Student: The target is a DUF4286 family protein from Nocardia: MAQRLLVFATPRAGAEEEYEKWYSEVHIPEMLEIPGVVSAEWHRLVRGGPDDESHLSVFVLAADAEATAVLGELRARSTDGRMTMSPAVDPTHTKITVYEAL

The starting binder is a nanobody (VHH): DVQLVESGGGLVQAGGSLRLSCAASGFTFRDESMYWGRQAPGKGREWVSFIFKNGVTTAYASSVKGRFTISRDNAKNTLYLQMNNLKPEDTALYYCAKLQRHGGGKLTLSWGQGTQVTVSS

Here is the predicted structure of the unmutated complex.
Amino acid sequence: MAQRLLVFATPRAGAEEEYEKWYSEVHIPEMLEIPGVVSAEWHRLVRGGPDDESHLSVFVLAADAEATAVLGELRARSTDGRMTMSPAVDPTHTKITVYEAL
Amino acid sequence: DVQLVESGGGLVQAGGSLRLSCAASGFTFRDESMYWGRQAPGKGREWVSFIFKNGVTTAYASSVKGRFTISRDNAKNTLYLQMNNLKPEDTALYYCAKLQRHGGGKLTLSWGQGTQVTVSS
């Protein structure tokens, strides 16, 4: 069954514009280069509570791809510089989860 | 439809140079940031370089920084990659790409078929 990586995140205060430009123009394309990542969806929160993050991205994986392999490749690329990271990222407000279609 | 057609690849000796071109059609080229990527035999795809729509802001993978130069000509709808001081590890299929936006917030990567670069020692 196809899996999805859901990334909930709120950027550092005051860095929202920098974060959004980086995420859409740099990060999403770099994620789409990872084998098994088929498409991305990029969303802003319009209704929620105080514990909800301001942004959501959804990375759809190929039917034969495993999220653990994709996350492993993401870690490898982050370590060797093939992923460009932004100072606008707030790690304490970034959560990565995996969902599977029913 | 989006079309990206790469050219300029070939066989070159180590230390040599090549200039790749990417002819773009089916979208407003001047409004899009553009990418070069490559795939070596038996390896996954990796990005090489990125250029913003403004034509000035660029970024490079560490393995090619200082040797490769990305540029664009918005009047000709063409993206370029100047590759200098080529090394055997640069041997790969090189492709240009753009972010494709669909309805509903869906994003995919559109790329061409690529042009082969082979660097002999």
């Amino acid at each position: 069954m196809a899996q999805r990586l859901l990334v909930f995140a709120t950027p550092r205060a005051g860095a929202e514009e920098e974060y959004e430009k980086w995420y859409s123009e740099v990060h999403i394309p770099e994620m789409l280069e990872i084998p098994g990542v088929v498409s991305a969806e990029w969303h802003r929160l319009v209704r929620g509570g105080p514990d909800d993050e301001s942004h959501l991205s959804v990375f759809v994986l190929a039917a034969d791809a495993e999220a653990t392999a994709v996350l492993g490749e993401l870690r490898a690329r982050s370590t060797d510089g093939r992923m460009t990271m932004s100072p606008a990222v707030d790690p304490t407000h970034t959560k990565i989860t995996v969902y599977e279609a029913l | 439809d989006v079309q990206l057609v790469e050219s300029g690849g070939g066989l070159v000796q180590a230390g040599g140079s090549l200039r790749l071109s990417c002819a773009a059609s089916g979208f407003t080229f001047r409004d899009e940031s553009m990418y070069w990527g490559r795939q070596a035999p038996g390896k996954g795809r990796e990005w090489v370089s990125f250029i913003f729509k403004n034509g000035v802001t660029t970024a490079y993978a560490s393995s090619v920084k200082g040797r490769f130069t990305i540029s664009r000509d918005n009047a000709k709808n063409t993206l370029y990659l100047q590759m200098n001081n080529l090394k055997p590890e640069d041997t790969a299929l090189y492709y240009c790409a753009k972010l494709q936006r669909h309805g509903g917030g869906k994003l995919t990567l559109s790329w061409g078929q690529g042009t082969q670069v082979t660097v002999s020692s």

Which part of the target are we looking at?

Tutor: The site centres on a helical stretch from Ser24 to Glu33, where nonpolar Val26, Ile28, Pro29 and Leu32 sit among acidic Glu25, Glu30 and Glu33. Beside it runs a strand from Val38 to Trp42. Numbering is sequential along each chain and follows no antibody scheme. Every structure and outcome here is a computed view of the interface, not a laboratory measurement.

Student: The starting nanobody has no reliable pose, so we cannot say what its CDR3 residue Leu99 touches. What is the expected affinity change for p.Leu99Tyr?

Tutor: A predicted decrease. The mutant cannot be placed reliably either, so contacts offer no explanation.

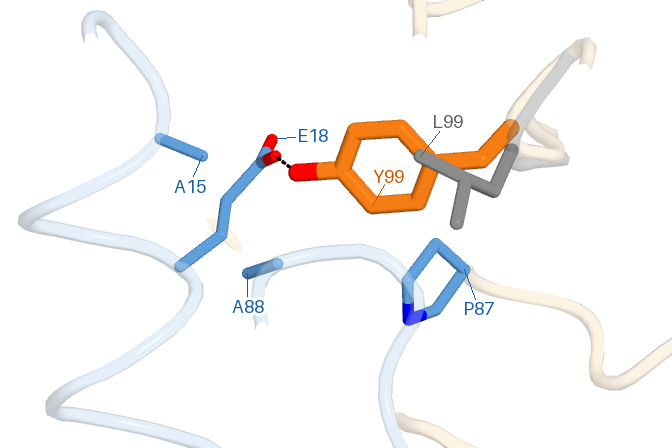
Binder mutation p.Leu99Tyr, with the old binder laid onto the new pose, the old side chain gray, the new one orange, and target Ala15, Glu18, Pro87 and Ala88 blue. These views use one predicted model apiece and draw its polar contacts as dashes; the text follows the consensus of the predictions, so the two can differ.

Student: Tyr35 in CDR1 also has no known partners. I suggest p.Tyr35His would impair recognition. True?

Tutor: Not true; predicted recognition stays about steady, and the start remains the current lead. The pose is still uncertain, but one flat ring may stand in for another.

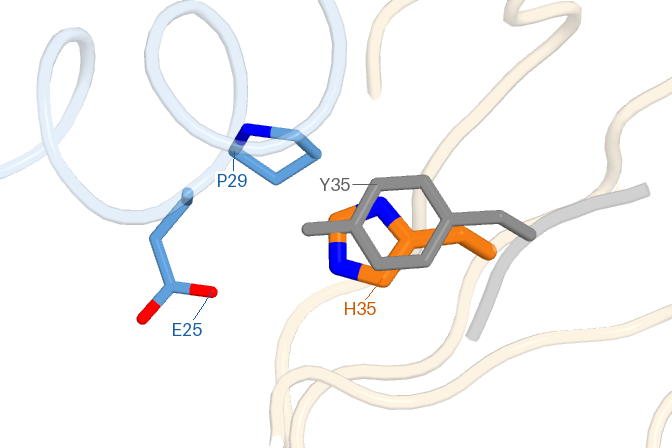
Binder mutation p.Tyr35His with target Glu25 and Pro29.

Student: Characterise the effect of p.Leu109Pro, at a CDR3 leucine whose contacts are equally unclear.

Tutor: Unfavourable: predicted binding suffers. No clear pose emerges, though proline may restrict the loop's backbone in an unhelpful way.

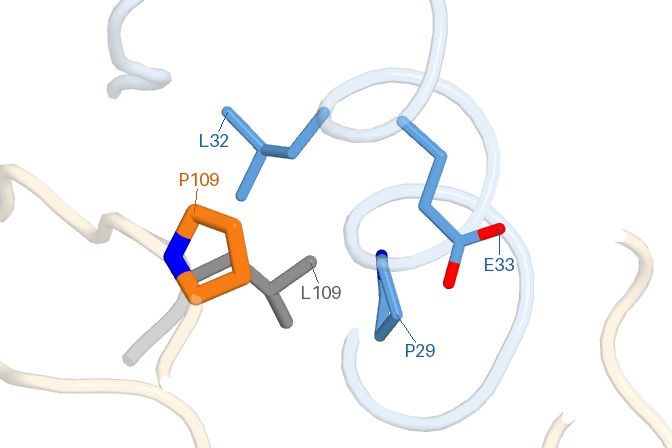
Binder mutation p.Leu109Pro with target Pro29, Leu32 and Glu33.

Student: Ser33 in CDR1 has no assignable partner. How would binding shift with p.Ser33Ala?

Tutor: It is expected to weaken. The pose stays unsettled, but alanine removes only the hydroxyl, which suggests that group is useful.

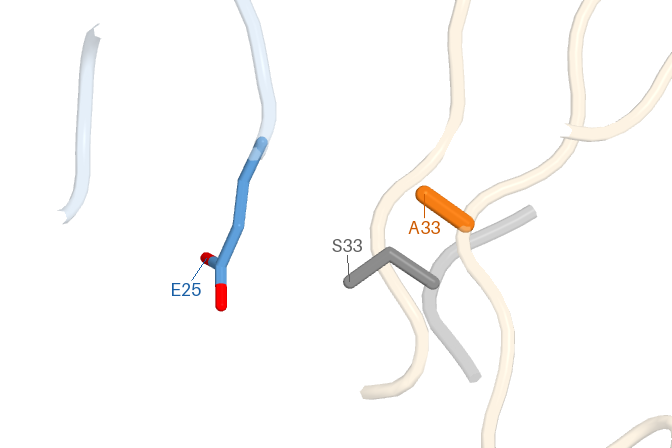
Binder mutation p.Ser33Ala with target Glu25.

Student: Back at the binder's unplaced Leu99, does p.Leu99Asn improve recognition?

Tutor: No, predicted recognition worsens, again without a dependable pose. Since tyrosine also loses, this position may prefer an aliphatic side chain.

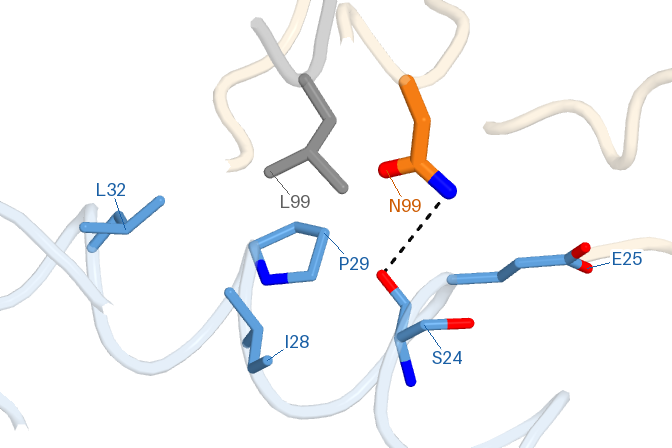
Binder mutation p.Leu99Asn with target Ser24, Glu25, Ile28, Pro29 and Leu32.

Student: With the partners of binder Tyr35 still unknown, would p.Tyr35Leu disrupt binding?

Tutor: Yes, modelled binding is weaker. The pose remains doubtful, but the contrast with histidine hints that a ring matters.

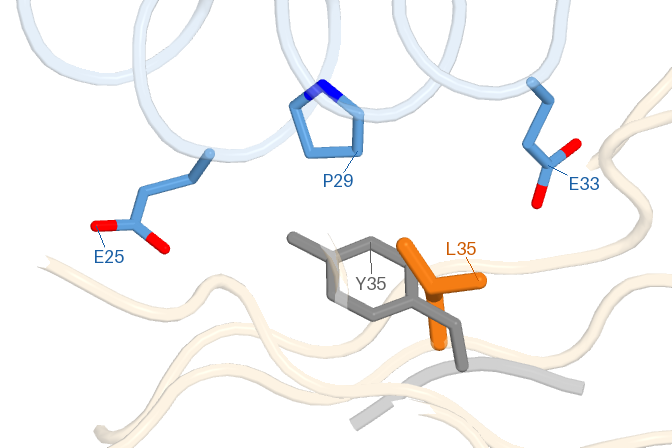
Binder mutation p.Tyr35Leu with target Glu25, Pro29 and Glu33.

Student: Thr108 in CDR3 likewise lacks defined contacts. What affinity change is expected for p.Thr108Val?

Tutor: A predicted decrease. Valine swaps a hydroxyl for a methyl group, but without a trustworthy pose the reason for the loss is unclear.

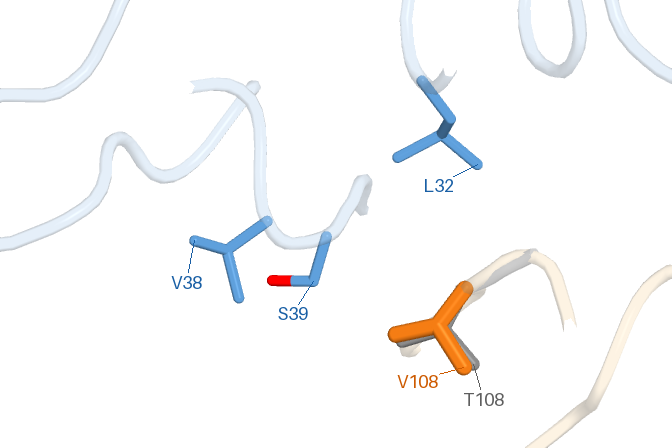
Binder mutation p.Thr108Val with target Leu32, Val38 and Ser39.

Student: Nor can we place Phe52 in CDR2. Suppose I say p.Phe52Leu would impair recognition. True?

Tutor: Not true; predicted recognition improves, and this mutant becomes the current lead. There is now a credible pose, in which Leu52 just grazes target Glu25 and Val26. With so little direct contact, the gain may come from removing bulk that kept the helix away.

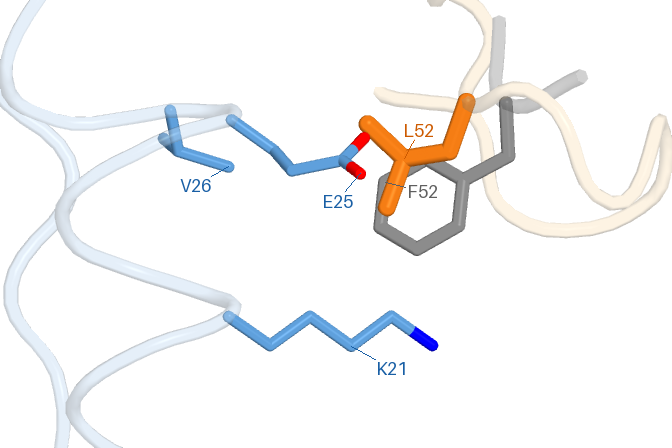
Binder mutation p.Phe52Leu with target Lys21, Glu25 and Val26.

Student: In this lead, Gln100 of CDR3 makes no lasting contact with the target. Characterise the effect of p.Gln100Arg.

Tutor: Neutral: predicted binding is essentially unaltered, so glutamine stays. Arginine finds no consistent partner either, and its positive charge probably lies too far from the acidic helix to help.

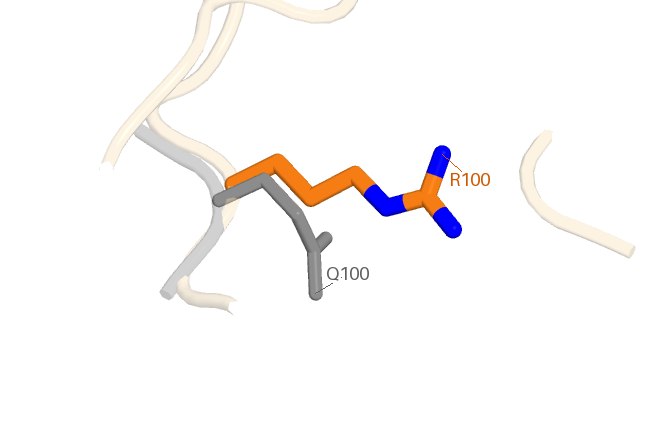
Binder mutation p.Gln100Arg, with no target residue close enough to draw.

Student: Binder Leu109 now rests against target Pro29, Leu32 and Glu33. How would binding shift with p.Leu109Phe?

Tutor: It is predicted to weaken sharply. The pose is no longer reliable, perhaps because a broad, rigid ring does not fit against this part of the helix.

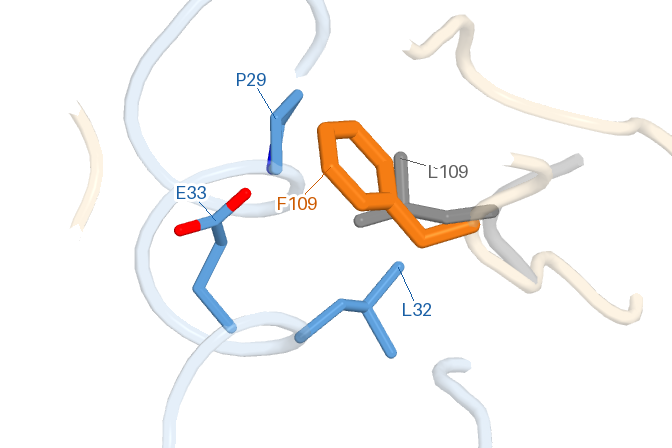
Binder mutation p.Leu109Phe with target Pro29, Leu32 and Glu33.

Student: Gly105 in CDR3 only brushes target Ala40, Glu41 and Trp42. Does p.Gly105Glu improve recognition?

Tutor: No; predicted recognition is about the same, and glycine stays. Glutamate lies against target Glu41 and His43, but repulsion between the two acids may cancel the benefit of closer contact.

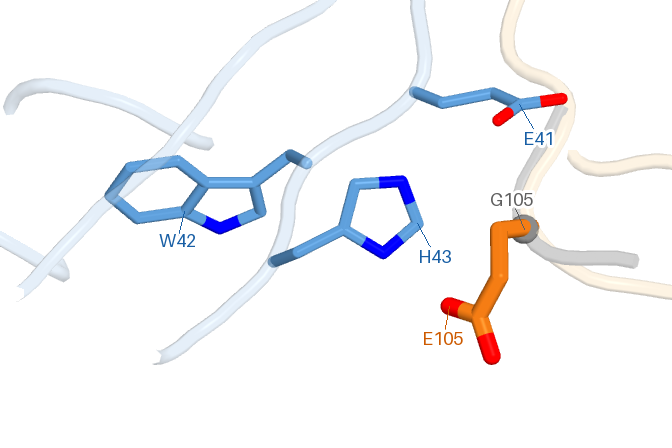
Binder mutation p.Gly105Glu with target Glu41, Trp42 and His43.

Student: Return to binder Leu109, against target Pro29, Leu32 and Glu33. Would p.Leu109Met disrupt binding?

Tutor: No, it enhances predicted binding and joins p.Phe52Leu in the current lead. Methionine keeps the contacts with target Pro29 and Leu32 but drops Glu33. Its flexible, unbranched chain probably follows this nonpolar patch better than leucine, proline or phenylalanine can.

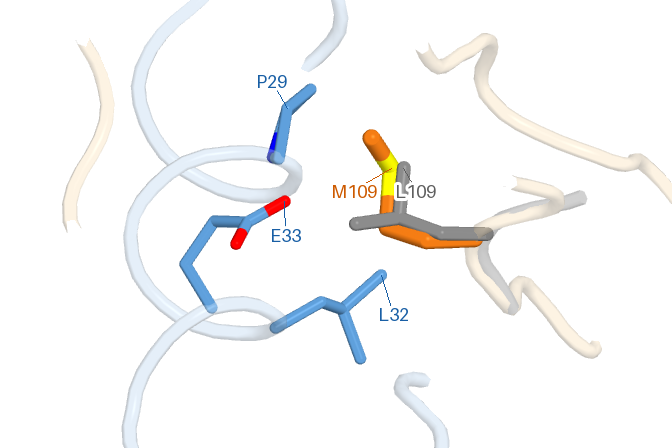
Binder mutation p.Leu109Met with target Pro29, Leu32 and Glu33.

Student: Binder Gly105 still skims target Ala40, Glu41 and Trp42. What is the expected affinity change for p.Gly105Asp?

Tutor: A predicted decrease. Aspartate makes only glancing contact with those residues and target His43, although binder Ser62 gains a hydrogen bond to the backbone of target Asp80. Being shorter than glutamate, aspartate may bring its charge near target Glu41 without the compensating packing.

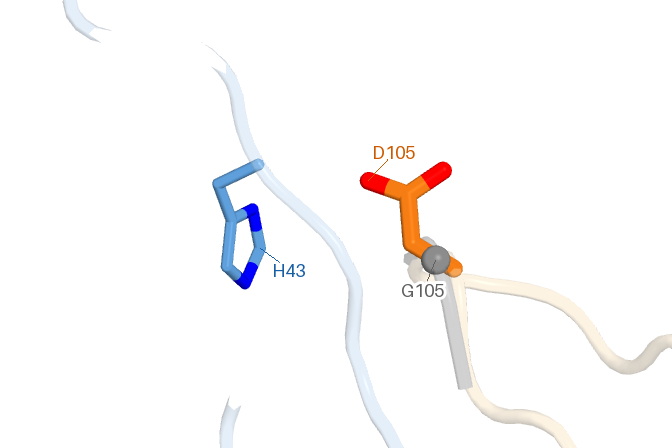
Binder mutation p.Gly105Asp with target His43.

Student: Leu107 in CDR3 nestles against target Ile28 and Ala40, and shares a backbone-to-backbone hydrogen bond with Ala40. I propose that p.Leu107Trp would impair recognition. True?

Tutor: True, predicted recognition is severely impaired, and the pose becomes uncertain. Tryptophan is probably too large to sit between helix and strand, and may push the paired backbones apart.

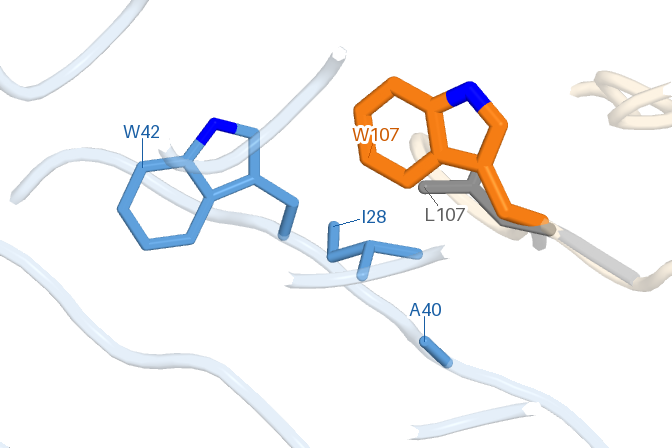
Binder mutation p.Leu107Trp with target Ile28, Ala40 and Trp42.

Student: In the current lead, Tyr35 leans on target Glu25 and Pro29 and hydrogen-bonds to the Glu25 backbone. Characterise the effect of p.Tyr35Thr.

Tutor: Strongly unfavourable: predicted binding suffers badly, and no dependable pose remains. Threonine has a hydroxyl too, but is probably too short to reach the helix as the ring does.

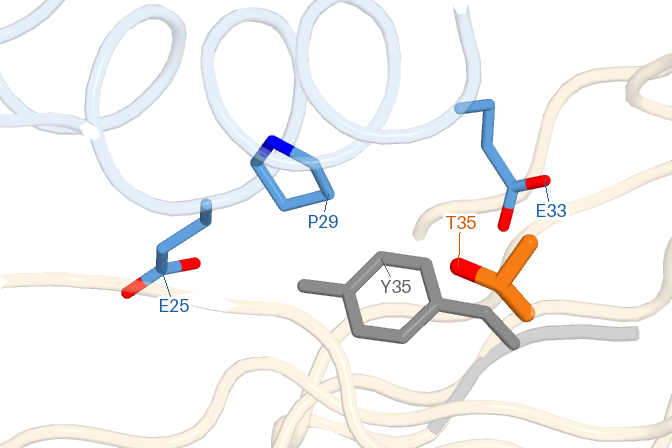
Binder mutation p.Tyr35Thr with target Glu25, Pro29 and Glu33.

Student: Given those same contacts with target Glu25 and Pro29, how would binding shift if this lead took on p.Tyr35Leu?

Tutor: It is expected to weaken greatly, in the same direction as in the starting nanobody. The binder can no longer be placed with confidence. Hydrophobicity alone apparently cannot replace a flat aromatic face.

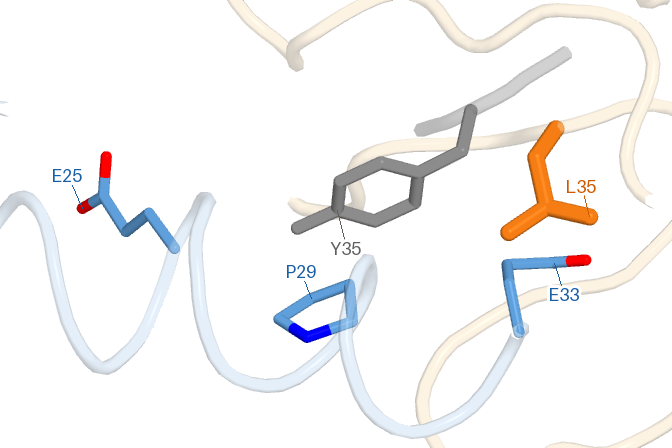
Binder mutation p.Tyr35Leu with target Glu25, Pro29 and Glu33.

Student: Lys106 in CDR3 lies along target Ser39. Does p.Lys106Met improve recognition?

Tutor: No; predicted recognition is largely unaffected, so lysine stays. Methionine makes the same contact, suggesting that the long chain matters more than the charge at its tip.

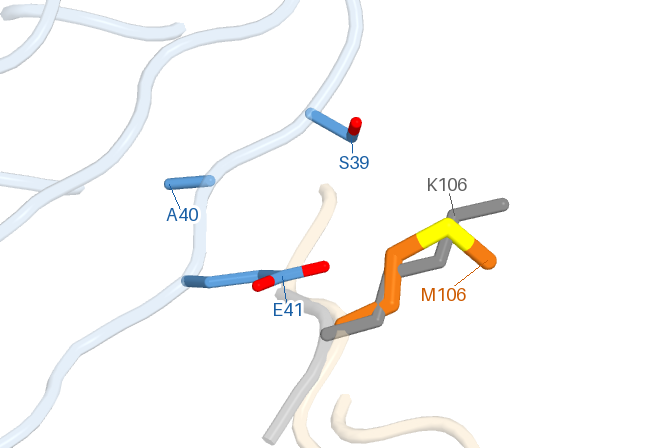
Binder mutation p.Lys106Met with target Ser39, Ala40 and Glu41.

Student: Binder Ser33 has only faint contact with target Glu25. Would p.Ser33Tyr disrupt binding?

Tutor: Yes, modelled binding is heavily disrupted, and the pose becomes unreliable. Tyrosine probably crowds the helix. Taken with the loss for alanine, this points to a small polar residue here.

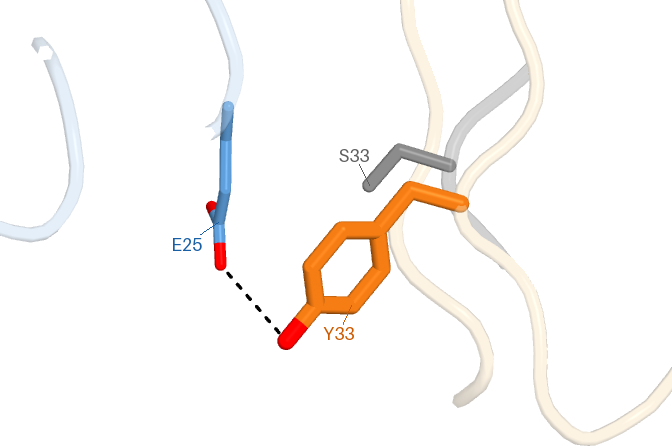
Binder mutation p.Ser33Tyr with target Glu25.

Student: Binder Tyr35 still meets target Glu25 and Pro29, with its hydrogen bond to the Glu25 backbone. What is the expected affinity change for p.Tyr35Trp?

Tutor: A large predicted increase, making this mutant the current lead. Tryptophan gives up that hydrogen bond and covers target Val26, Pro29 and Glu30.

The framework contacts shift too. Binder Arg45 and Trp47 both settle against target Glu33, and Trp47 hydrogen-bonds to the backbone of target Pro29. In exchange, Arg45 loses its backbone hydrogen bond to target Arg77, and Trp47 loses its packing and hydrogen bond with target Arg82.

The broader ring likely seats the nanobody better on the helix. That fits the whole series at this position, where histidine is tolerated and the ringless leucine and threonine lose.

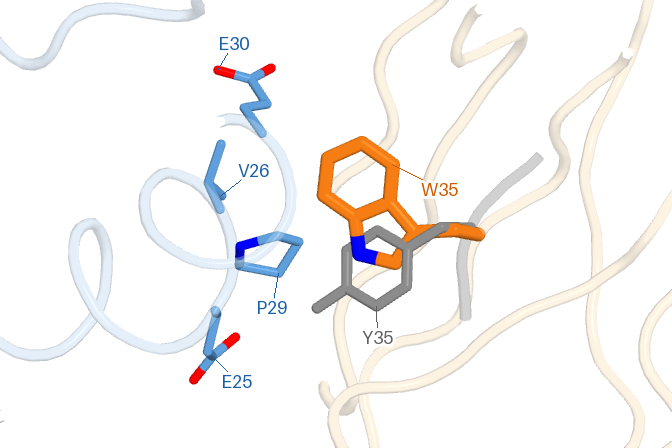
Binder mutation p.Tyr35Trp with target Glu25, Val26, Pro29 and Glu30.

Student: Which design ranks best overall?

Tutor: The one carrying p.Tyr35Trp + p.Phe52Leu + p.Leu109Met. It ranks far above the start, and its interface is predicted with confidence. Its sequence is: DVQLVESGGGLVQAGGSLRLSCAASGFTFRDESMWWGRQAPGKGREWVSFILKNGVTTAYASSVKGRFTISRDNAKNTLYLQMNNLKPEDTALYYCAKLQRHGGGKLTMSWGQGTQVTVSS

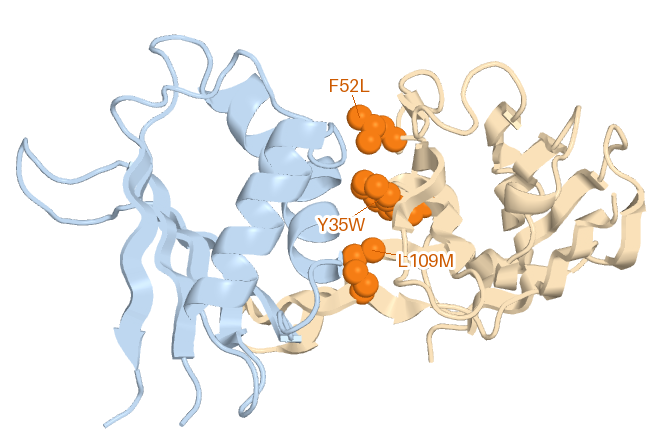
The whole final complex, with the target pale blue, the binder pale orange and the side chains that differ from the start as orange spheres.

Student: So what does this target want from a binder?

Tutor: The predictions favour covering the nonpolar face of the helix. That means a broad aromatic at binder position 35, ideally tryptophan, and a flexible methionine at 109 against target Pro29 and Leu32. Binder Phe50 also rests on target Val26, while at nearby position 52 leucine is preferred to phenylalanine.

Along the strand, they favour binder Leu107, which fits against target Ile28 and Ala40 and pairs with the Ala40 backbone. Binder Lys106 and Thr108 both meet target Ser39, and methionine serves about as well at 106.

Polar partners answer the target's acids. Target Glu25 takes a hydrogen bond from binder Ser33 and a salt bridge from Lys53. Target Glu33 takes a salt bridge from binder Arg45 and a hydrogen bond from Tyr95, with Trp47 alongside. Among these binder residues only Ser33 is varied, so the others' value is inferred from the modelled contacts.

The predictions disfavour bulky rings at binder positions 33, 107 and 109, proline at 109, aspartate at 105 and loss of the ring at 35. With less structural support, they also favour keeping Leu99 and the hydroxyls of Ser33 and Thr108. Of the positions tried, only 35 rewards a larger ring.